The binder covered the N-terminal segment and neighboring, largely nonpolar strands of its target, the (S)-ureidoglycine aminohydrolase cupin domain-containing protein from Dietzia lutea. All structures and outcomes here reflect a model's prediction of the interface rather than an experiment.

Target sequence: MTYPDARIISGDPAAVGLRLFQSDDGRVASGFARHAPSEVWIELPVDEVLLCLEGHVTITPDEGEPVDVRPGELVWLPAGTNATWRFHETTVDVFNVVKRAQA

Starting binder, a 118-residue nanobody: QVQLVQSGGGLVQAGGSLRLSCAASVRLSRLVKMGWYRQAPGKQRELVADIRRDGSTNYADSGKGRFTISRDNAKNTVYLQMNRLKPEDTAVYYCHAQEGGPYPIFAWGQGTQVTVSS

Folding the sequences together gives this model.
Amino acid sequence: MTYPDARIISGDPAAVGLRLFQSDDGRVASGFARHAPSEVWIELPVDEVLLCLEGHVTITPDEGEPVDVRPGELVWLPAGTNATWRFHETTVDVFNVVKRAQA
Amino acid sequence: QVQLVQSGGGLVQAGGSLRLSCAASVRLSRLVKMGWYRQAPGKQRELVADIRRDGSTNYADSGKGRFTISRDNAKNTVYLQMNRLKPEDTAVYYCHAQEGGPYPIFAWGQGTQVTVSS
């Protein structure tokens, strides 16, 4: 499975998480993550669906409009989305990532 | 979690060289990348250089052409060779690693002071 590459721009995300599920073929993973206030550029090679449970993150794609994500909000990030994630405060989310099938 | 142990650093005159080392508690092939950030007093921590699992390297503009990152996979160790040091390079240097997984997890070394006197 290709993992996201990331670069810390400011702060220390101090990321902590629990993986709840991973498919046998390694194409799907789901779980929780918590991030401290920080700013991180992330190269996303997989589709991600993210549900914010606590906090506030702004996701600014390199090519696109920023998206604010607050508790109760759901966002889809297509594979290939390279974006700056700004965690304004301690943020907890549920993530679901899916590796796209190769044609 | 991944433990990172740094060595190297110290005081050097402008124009001098230093080599920083960082040993990981896991095989480097389990990491997405490994490298160095630095933080000067009153400034934000900034990337200096990193090396990805496939061996590709990335350098911040501030050290490009003067700094070289390399690794020894057998020793689980990454090195930063810093040449032609300037007073502006004075900072605490932190070894950094990103673990593999569906979300980025970062590990940090303890930090080492690099001081470049004019």

Residues are numbered sequentially along each chain, not by an antibody scheme. In the starting model, the binder's Lys33 and Arg52 formed salt bridges with target Asp5, its framework lay against target Arg7 and Ile8, and its CDR3 loop reached across the strands. Every mutation was made in the binder, on the current lead (the best design so far).

## Variant 1

The p.Lys33Asn, p.Gly101Glu and p.Pro102Tyr variant was predicted to engage the target less strongly than the starting design. No reliable binding arrangement emerged. In CDR1, Lys33 had paired with target Asp5 and hydrogen-bonded to the Ala6 backbone. Losing its charge may have hurt, but the CDR3 changes could also have contributed.

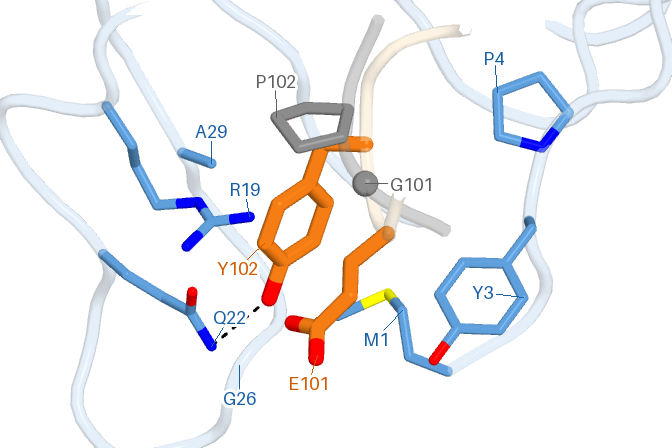
Binder p.Pro102Tyr and p.Gly101Glu near target Tyr3, Pro4 and Ala29, with old side chains gray, new ones orange and target residues blue. Here and below, any dashes link polar atoms that lie close in one sampled model; a bond that most other predictions lack is treated as absent in the text.

## Variant 2

With p.Tyr103Ile, predicted binding improved over the current lead. This CDR3 position gave up a hydrogen bond to the target Gly17 backbone but stayed against Ala33 and Phe95, while binder Ile105 gained contact with target Ala15. A compact aliphatic side chain probably fitted this nonpolar patch better. The mutation was carried forward.

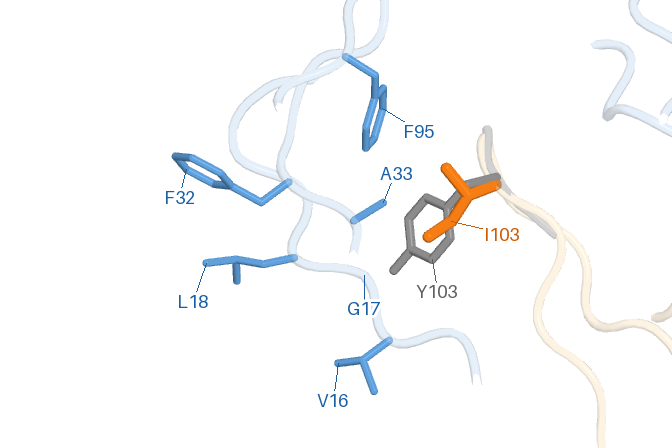
Binder p.Tyr103Ile near target Gly17, Ala33 and Phe95.

## Variant 3

Given p.Gln98Asn, p.Gly101Phe and p.Ile105Phe, the variant was expected to fall far short of the current lead. The model could not place it with confidence. Binder Gln98, in CDR3, had hydrogen-bonded to the backbone of target Pro4 and Ala6. The shorter asparagine may not have reached, and the added rings may have crowded the loop.

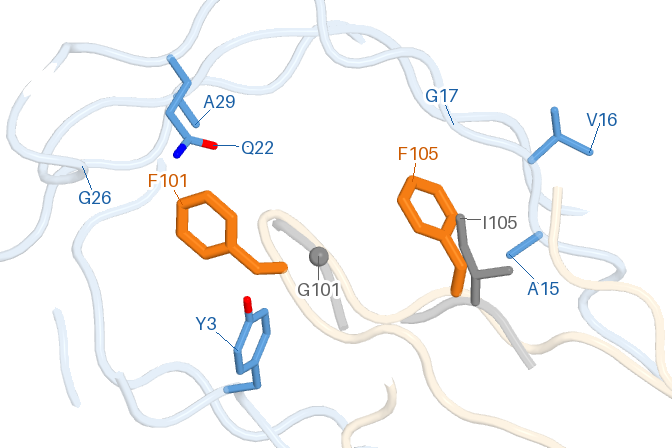
Binder p.Gly101Phe and p.Ile105Phe near target Tyr3 and Ala15.

## Variant 4

The p.Asn58Tyr, p.Gly100Thr and p.Ile105Thr variant bound more strongly than the current lead in the prediction. In CDR2, Tyr58 lay against target Arg7, where asparagine had made no stable contact; aromatic rings often pair well with arginine. Binder Thr100 made fuller contact with target Tyr3, and Thr105 still met target Ala15. All three were carried forward, their individual contributions unresolved.

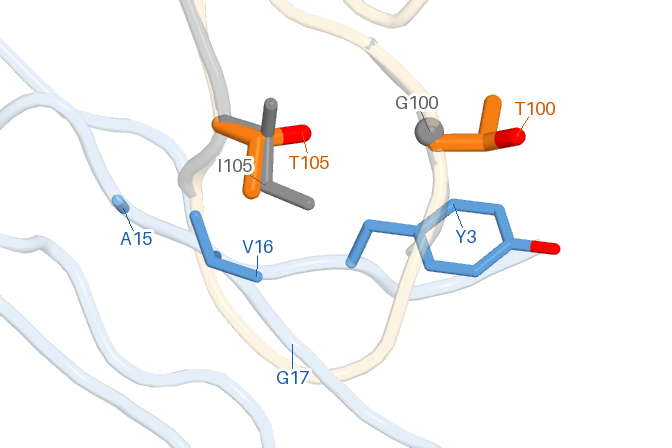
Binder p.Ile105Thr and p.Gly100Thr near target Ala15 and Tyr3.

## Variant 5

With p.Arg53Tyr, p.Gln98Ala and p.Thr105Val, predicted binding deteriorated sharply, and the binder's placement was uncertain. Its Arg53, in CDR2, had only grazed target Tyr3, and valine resembles the threonine that had rested against target Ala15. Removal of the Gln98 amide, which bonded to the target backbone, was therefore the likeliest cause.

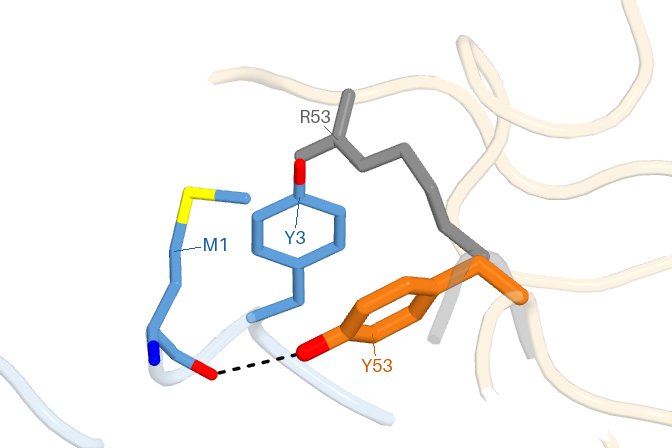
Binder p.Arg53Tyr near target Met1 and Tyr3.

## Variant 6

Given p.Lys33Arg, the variant was expected to bind far more weakly than the current lead. Arginine kept the salt bridge to target Asp5 but lost the close packing there and the hydrogen bond to the Ala6 backbone. At target Tyr3, binder Pro102 replaced Thr100 as the contact. Positive charge alone was apparently insufficient at this position.

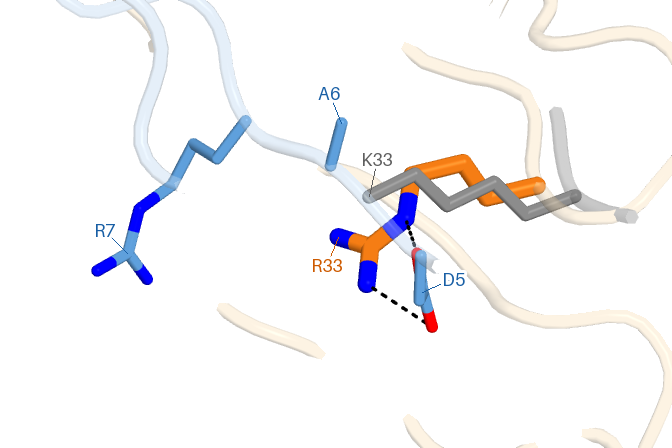
Binder p.Lys33Arg near target Asp5, Ala6 and Arg7.

## Variant 7

The p.Val32Ile and p.Gln98Ala variant was predicted to engage the target much less strongly than the current lead. No dependable complex was modelled. Binder Val32, in CDR1, had rested against target Tyr3, and isoleucine added only slight bulk. Suspicion again fell on Ala98, whose side chain cannot hydrogen-bond.

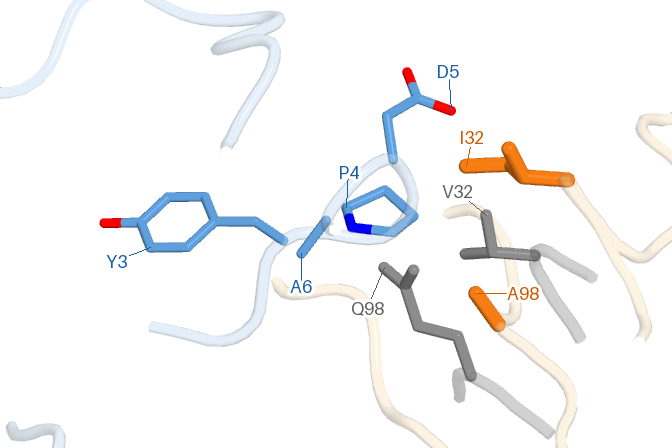
Binder p.Gln98Ala and p.Val32Ile near target Tyr3, Pro4 and Ala6.

## Variant 8

With p.Arg52Asn, p.Gln98Lys and p.Ile103Leu, computed binding dropped steeply, and the model settled on no clear arrangement. The mutations removed the binder's Arg52 charge opposite target Asp5, replaced its backbone-binding Gln98 amide, and reshaped the side chain facing target Gly17, Ala33 and Phe95. Any of these could have mattered.

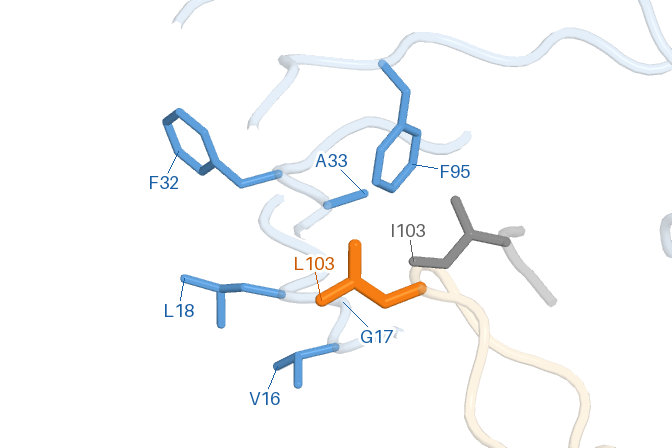
Binder p.Ile103Leu, laid onto the earlier design's pose, near target Gly17, Ala33 and Phe95.

## Variant 9

Given p.Arg52Lys and p.Pro102Trp, the variant was expected to surpass the current lead in binding. Lys52 kept the salt bridge to target Asp5, fitted closely against it and avoided the like-charge approach to Arg7. Proline had covered target Ala29 and Phe95, whereas Trp102 spread across Met1, Arg19, Gln22, Gly26, Ala29, Val97 and Lys99, with hydrogen bonds to Gln22 and, through its backbone, Tyr3. Binder Trp108 also gained a hydrogen bond to target Asp12. Broader coverage and reduced repulsion may both have helped, and both mutations were retained.

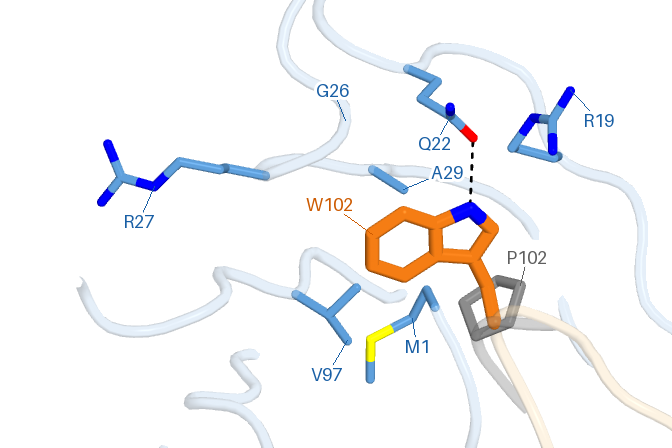
Binder p.Pro102Trp near target Met1, Gln22, Ala29 and Val97.

## Variant 10

The p.Gly101Ile, p.Ile103Met and p.Thr105Met variant bound much less strongly than the current lead in the prediction. Binder Gly101 had formed a backbone hydrogen bond with target Met1, whereas isoleucine only brushed Tyr3. Binder Met103 left target Gly17 and Phe95 for Ala15 and His35, keeping Ala33, and Met105 remained against target Ala15. The larger side chains may have displaced CDR3.

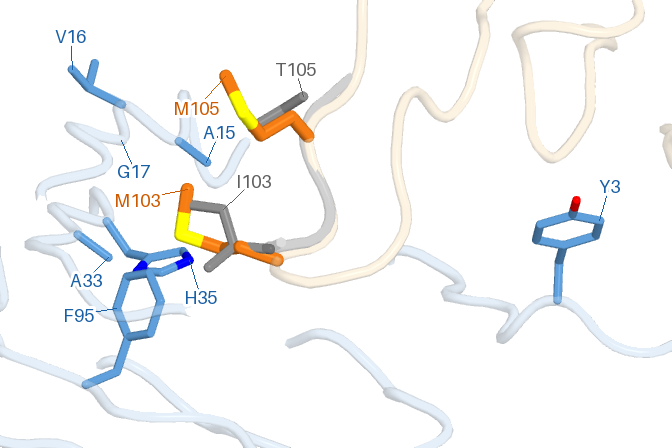
Binder p.Ile103Met and p.Thr105Met near target Ala15, Ala33, His35 and Phe95.

## Variant 11

With p.Lys33Phe, p.Lys52Val and p.Arg53Gln, predicted binding deteriorated severely, leaving no trustworthy placement. Both binder lysines had formed salt bridges with target Asp5, while binder Arg53 had been marginal. Offering nonpolar side chains to that carboxylate probably accounted for much of the loss.

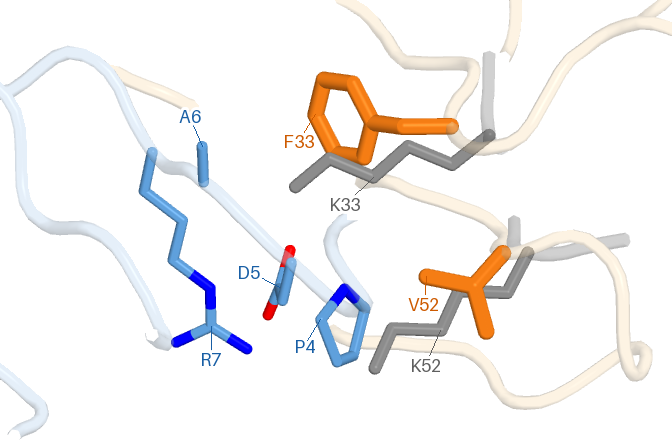
Binder p.Lys33Phe and p.Lys52Val, laid onto the earlier design's pose, near target Asp5 and Arg7.

## Variant 12

Given p.Arg53Val, p.Pro104Met and p.Phe106Ile, the variant was expected to fall well short of the current lead. Binder Val53 made no lasting contact. Met104 reached additional target residues, including His35 and Val40, but Ile106 kept only Ile8, losing Ala6 and Pro13. Binder Thr105 also left target Ala15. The rigid proline and broad phenylalanine ring may have been holding CDR3 in place.

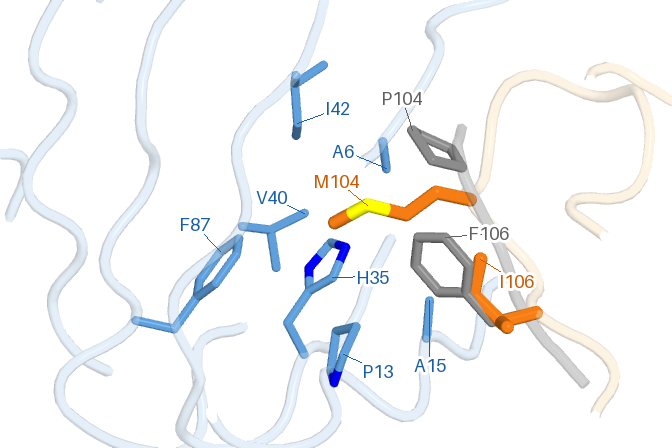
Binder p.Pro104Met and p.Phe106Ile near target Ala6, Pro13, His35 and Ile42.

## Variant 13

The p.Arg53Phe, p.Gln98Phe and p.Trp102Leu variant was predicted to engage the target far less strongly than the current lead. Binder Phe53 found no consistent partner. Phe98 still lay against target Asp5 and Ala6 but could not reproduce glutamine's hydrogen bonds. Leu102 shifted toward target Gly17, Leu18 and Phe95, abandoning Ala29 and Val97. Either CDR3 change could explain the decline.

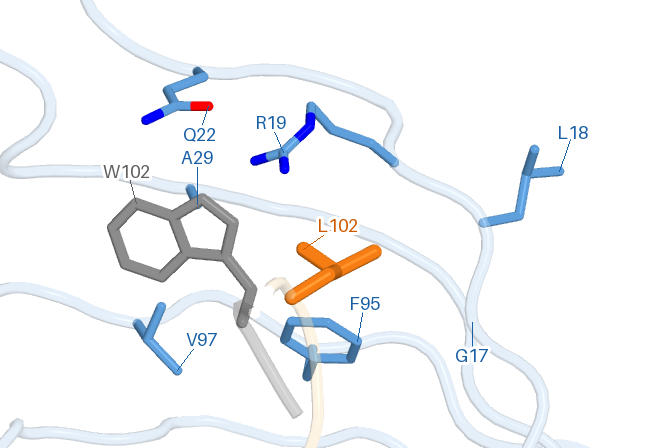
Binder p.Trp102Leu near target Gly17, Leu18, Arg19 and Phe95.

## Variant 14

With p.Tyr58Trp, p.Thr105Ser and p.Phe106Tyr, modelled binding worsened greatly. Binder Trp58 and Ser105 kept only glancing contact with target Arg7 and Ala15, respectively. Tyr106 held target Ile8 but lost Ala6 and Pro13, perhaps because its hydroxyl suited that nonpolar site poorly. Each conservative substitution had loosened a contact.

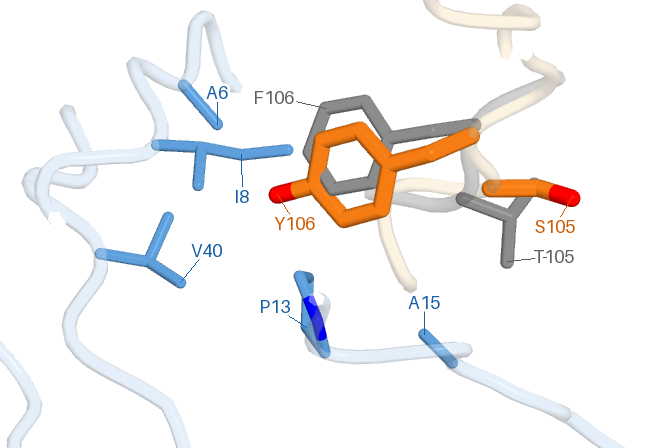
Binder p.Phe106Tyr and p.Thr105Ser near target Ala6, Ile8, Pro13 and Ala15.

## Variant 15

Given p.Arg53Asn, p.Trp102Asn and p.Thr105Trp, the variant was expected to bind far more weakly than the current lead. Its position on the target remained unresolved. Small, polar Asn102 probably covered target Ala29 and Val97 poorly, and Trp105 may have been too large beside target Ala15. Binder Arg53 had contributed little contact.

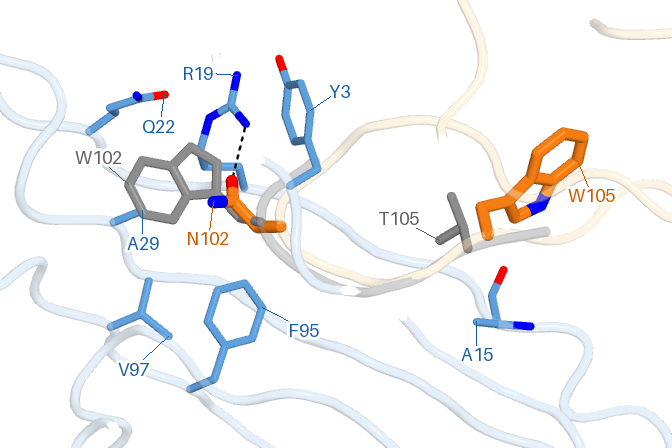
Binder p.Trp102Asn and p.Thr105Trp near target Ala15, Ala29 and Val97.

## Variant 16

The p.Gln98Trp, p.Trp102Phe and p.Ile103Tyr variant bound far less strongly than the current lead in the prediction. No credible arrangement was found. The binder had lost its Gln98 amide and regained the previously disfavored Tyr103, so the result said little about phenylalanine at position 102.

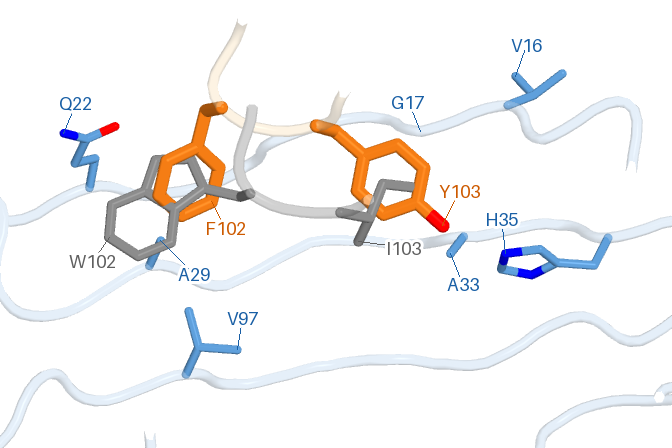
Binder p.Trp102Phe and p.Ile103Tyr near target Ala29, Ala33 and Val97.

## Variant 17

With p.His96Leu, p.Thr100Asn and p.Trp102Tyr, predicted binding improved over the current lead. Binder Leu96, like histidine, only skimmed target Ile8, while Asn100 settled against target Tyr3. Tyr102 lost tryptophan's hydrogen bonds and covered a smaller patch at target Tyr3, Ala29, Val46 and Val97. Binder Asp50 gained a salt bridge with target Arg7. A better overall fit may have outweighed the narrower coverage, and all three mutations were carried forward.

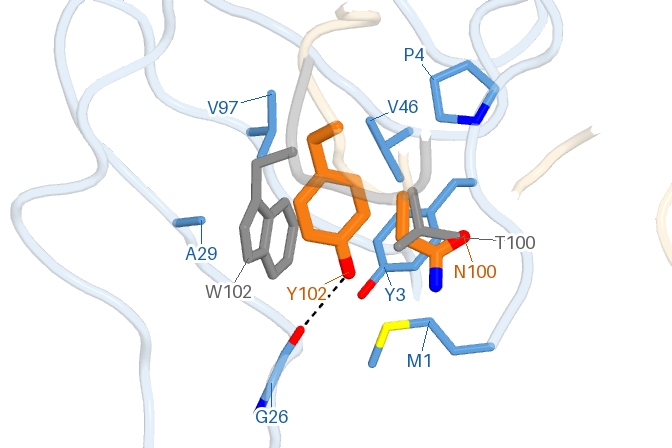
Binder p.Trp102Tyr and p.Thr100Asn near target Tyr3, Ala29, Val46 and Val97.

## Variant 18

Given p.Lys33Arg on this newer background, the variant was expected to fall far short of the current lead. Arginine preserved both the salt bridge to target Asp5 and the hydrogen bond to Ala6, but its packing moved from Asp5 to Ala6 and Arg7. Binder Tyr102 lost target Val46, and new contacts appeared elsewhere, including a salt bridge from binder Lys52 to target Glu43. The contacts did not clearly explain so large a decline, although both arginine variants had lost lysine's close fit against Asp5.

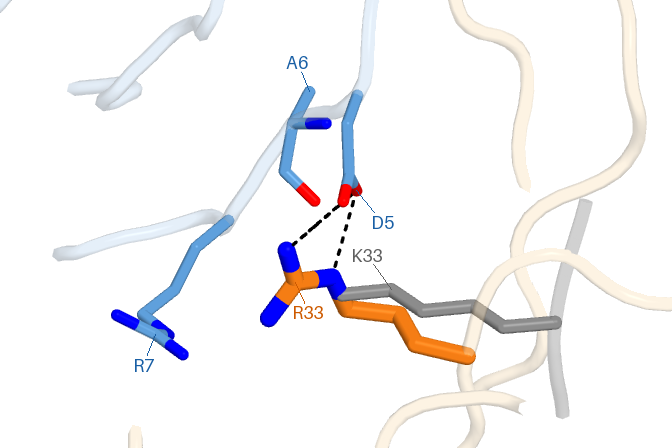
Binder p.Lys33Arg near target Asp5, Ala6 and Arg7.

## Variant 19

The p.Gln98Asn variant was predicted to engage the target much less strongly than the current lead. Shorter by one methylene, asparagine lost the hydrogen bonds to the target Pro4 and Ala6 backbone, and binder Tyr102 slipped away from target Tyr3 and Val46. This isolated mutation suggested that the amide needed glutamine's reach, consistent with the decline of every variant that replaced Gln98.

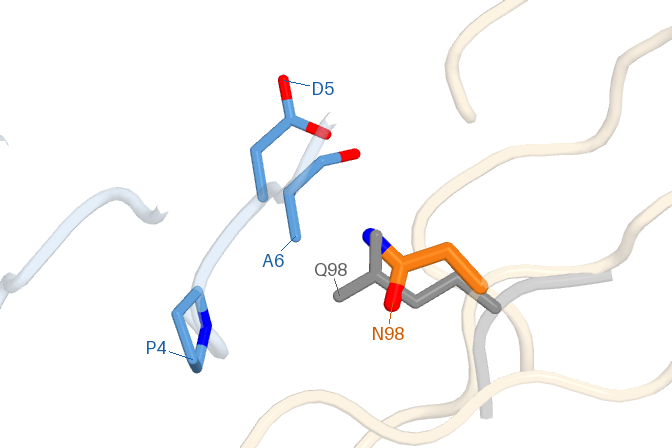
Binder p.Gln98Asn near target Pro4, Asp5 and Ala6.

## Final design and target preferences

Variant 17 was the best design overall, with a confidently modelled interface and far better predicted binding than the start. It carried p.Arg52Lys, p.Asn58Tyr, p.His96Leu, p.Gly100Asn, p.Pro102Tyr, p.Tyr103Ile and p.Ile105Thr.

Final sequence: QVQLVQSGGGLVQAGGSLRLSCAASVRLSRLVKMGWYRQAPGKQRELVADIKRDGSTYYADSGKGRFTISRDNAKNTVYLQMNRLKPEDTAVYYCLAQENGYIPTFAWGQGTQVTVSS

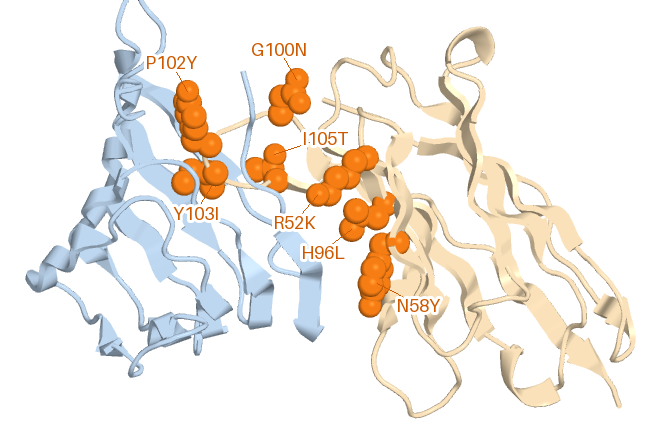
The final complex, with the target pale blue, the binder pale orange and side chains that differ from the start as orange spheres.

At the target's N-terminal segment, the predictions favored precisely sized polar side chains: binder Lys33 for Asp5 and the Ala6 backbone, and binder Gln98 for the Pro4 and Ala6 backbone. Target Arg7 was met by the binder's acidic Asp50, aromatic Tyr58 and nonpolar Leu47, while framework Tyr37 and Trp108 covered target Ile8.

Across the nonpolar surface, the predictions favored an aromatic residue at binder position 102 over target Ala29 and Val97, and compact Ile103 against target Ala33 and Phe95. The best design also kept binder Pro104 against target Ala6 and Ile42, modestly sized Thr105 beside target Ala15, and Phe106 across target Ala6, Ile8 and Pro13. Of the retained mutations, only p.Tyr103Ile was tested alone.

The predictions argued most clearly against replacing binder Lys33 or Gln98, even with their closest relatives. On weaker evidence from combined mutations, they also disfavored removing the positive charge at binder position 52, enlarging Gly101, placing a small or aliphatic residue at 102 in place of the aromatic ring, and altering Pro104 or Phe106.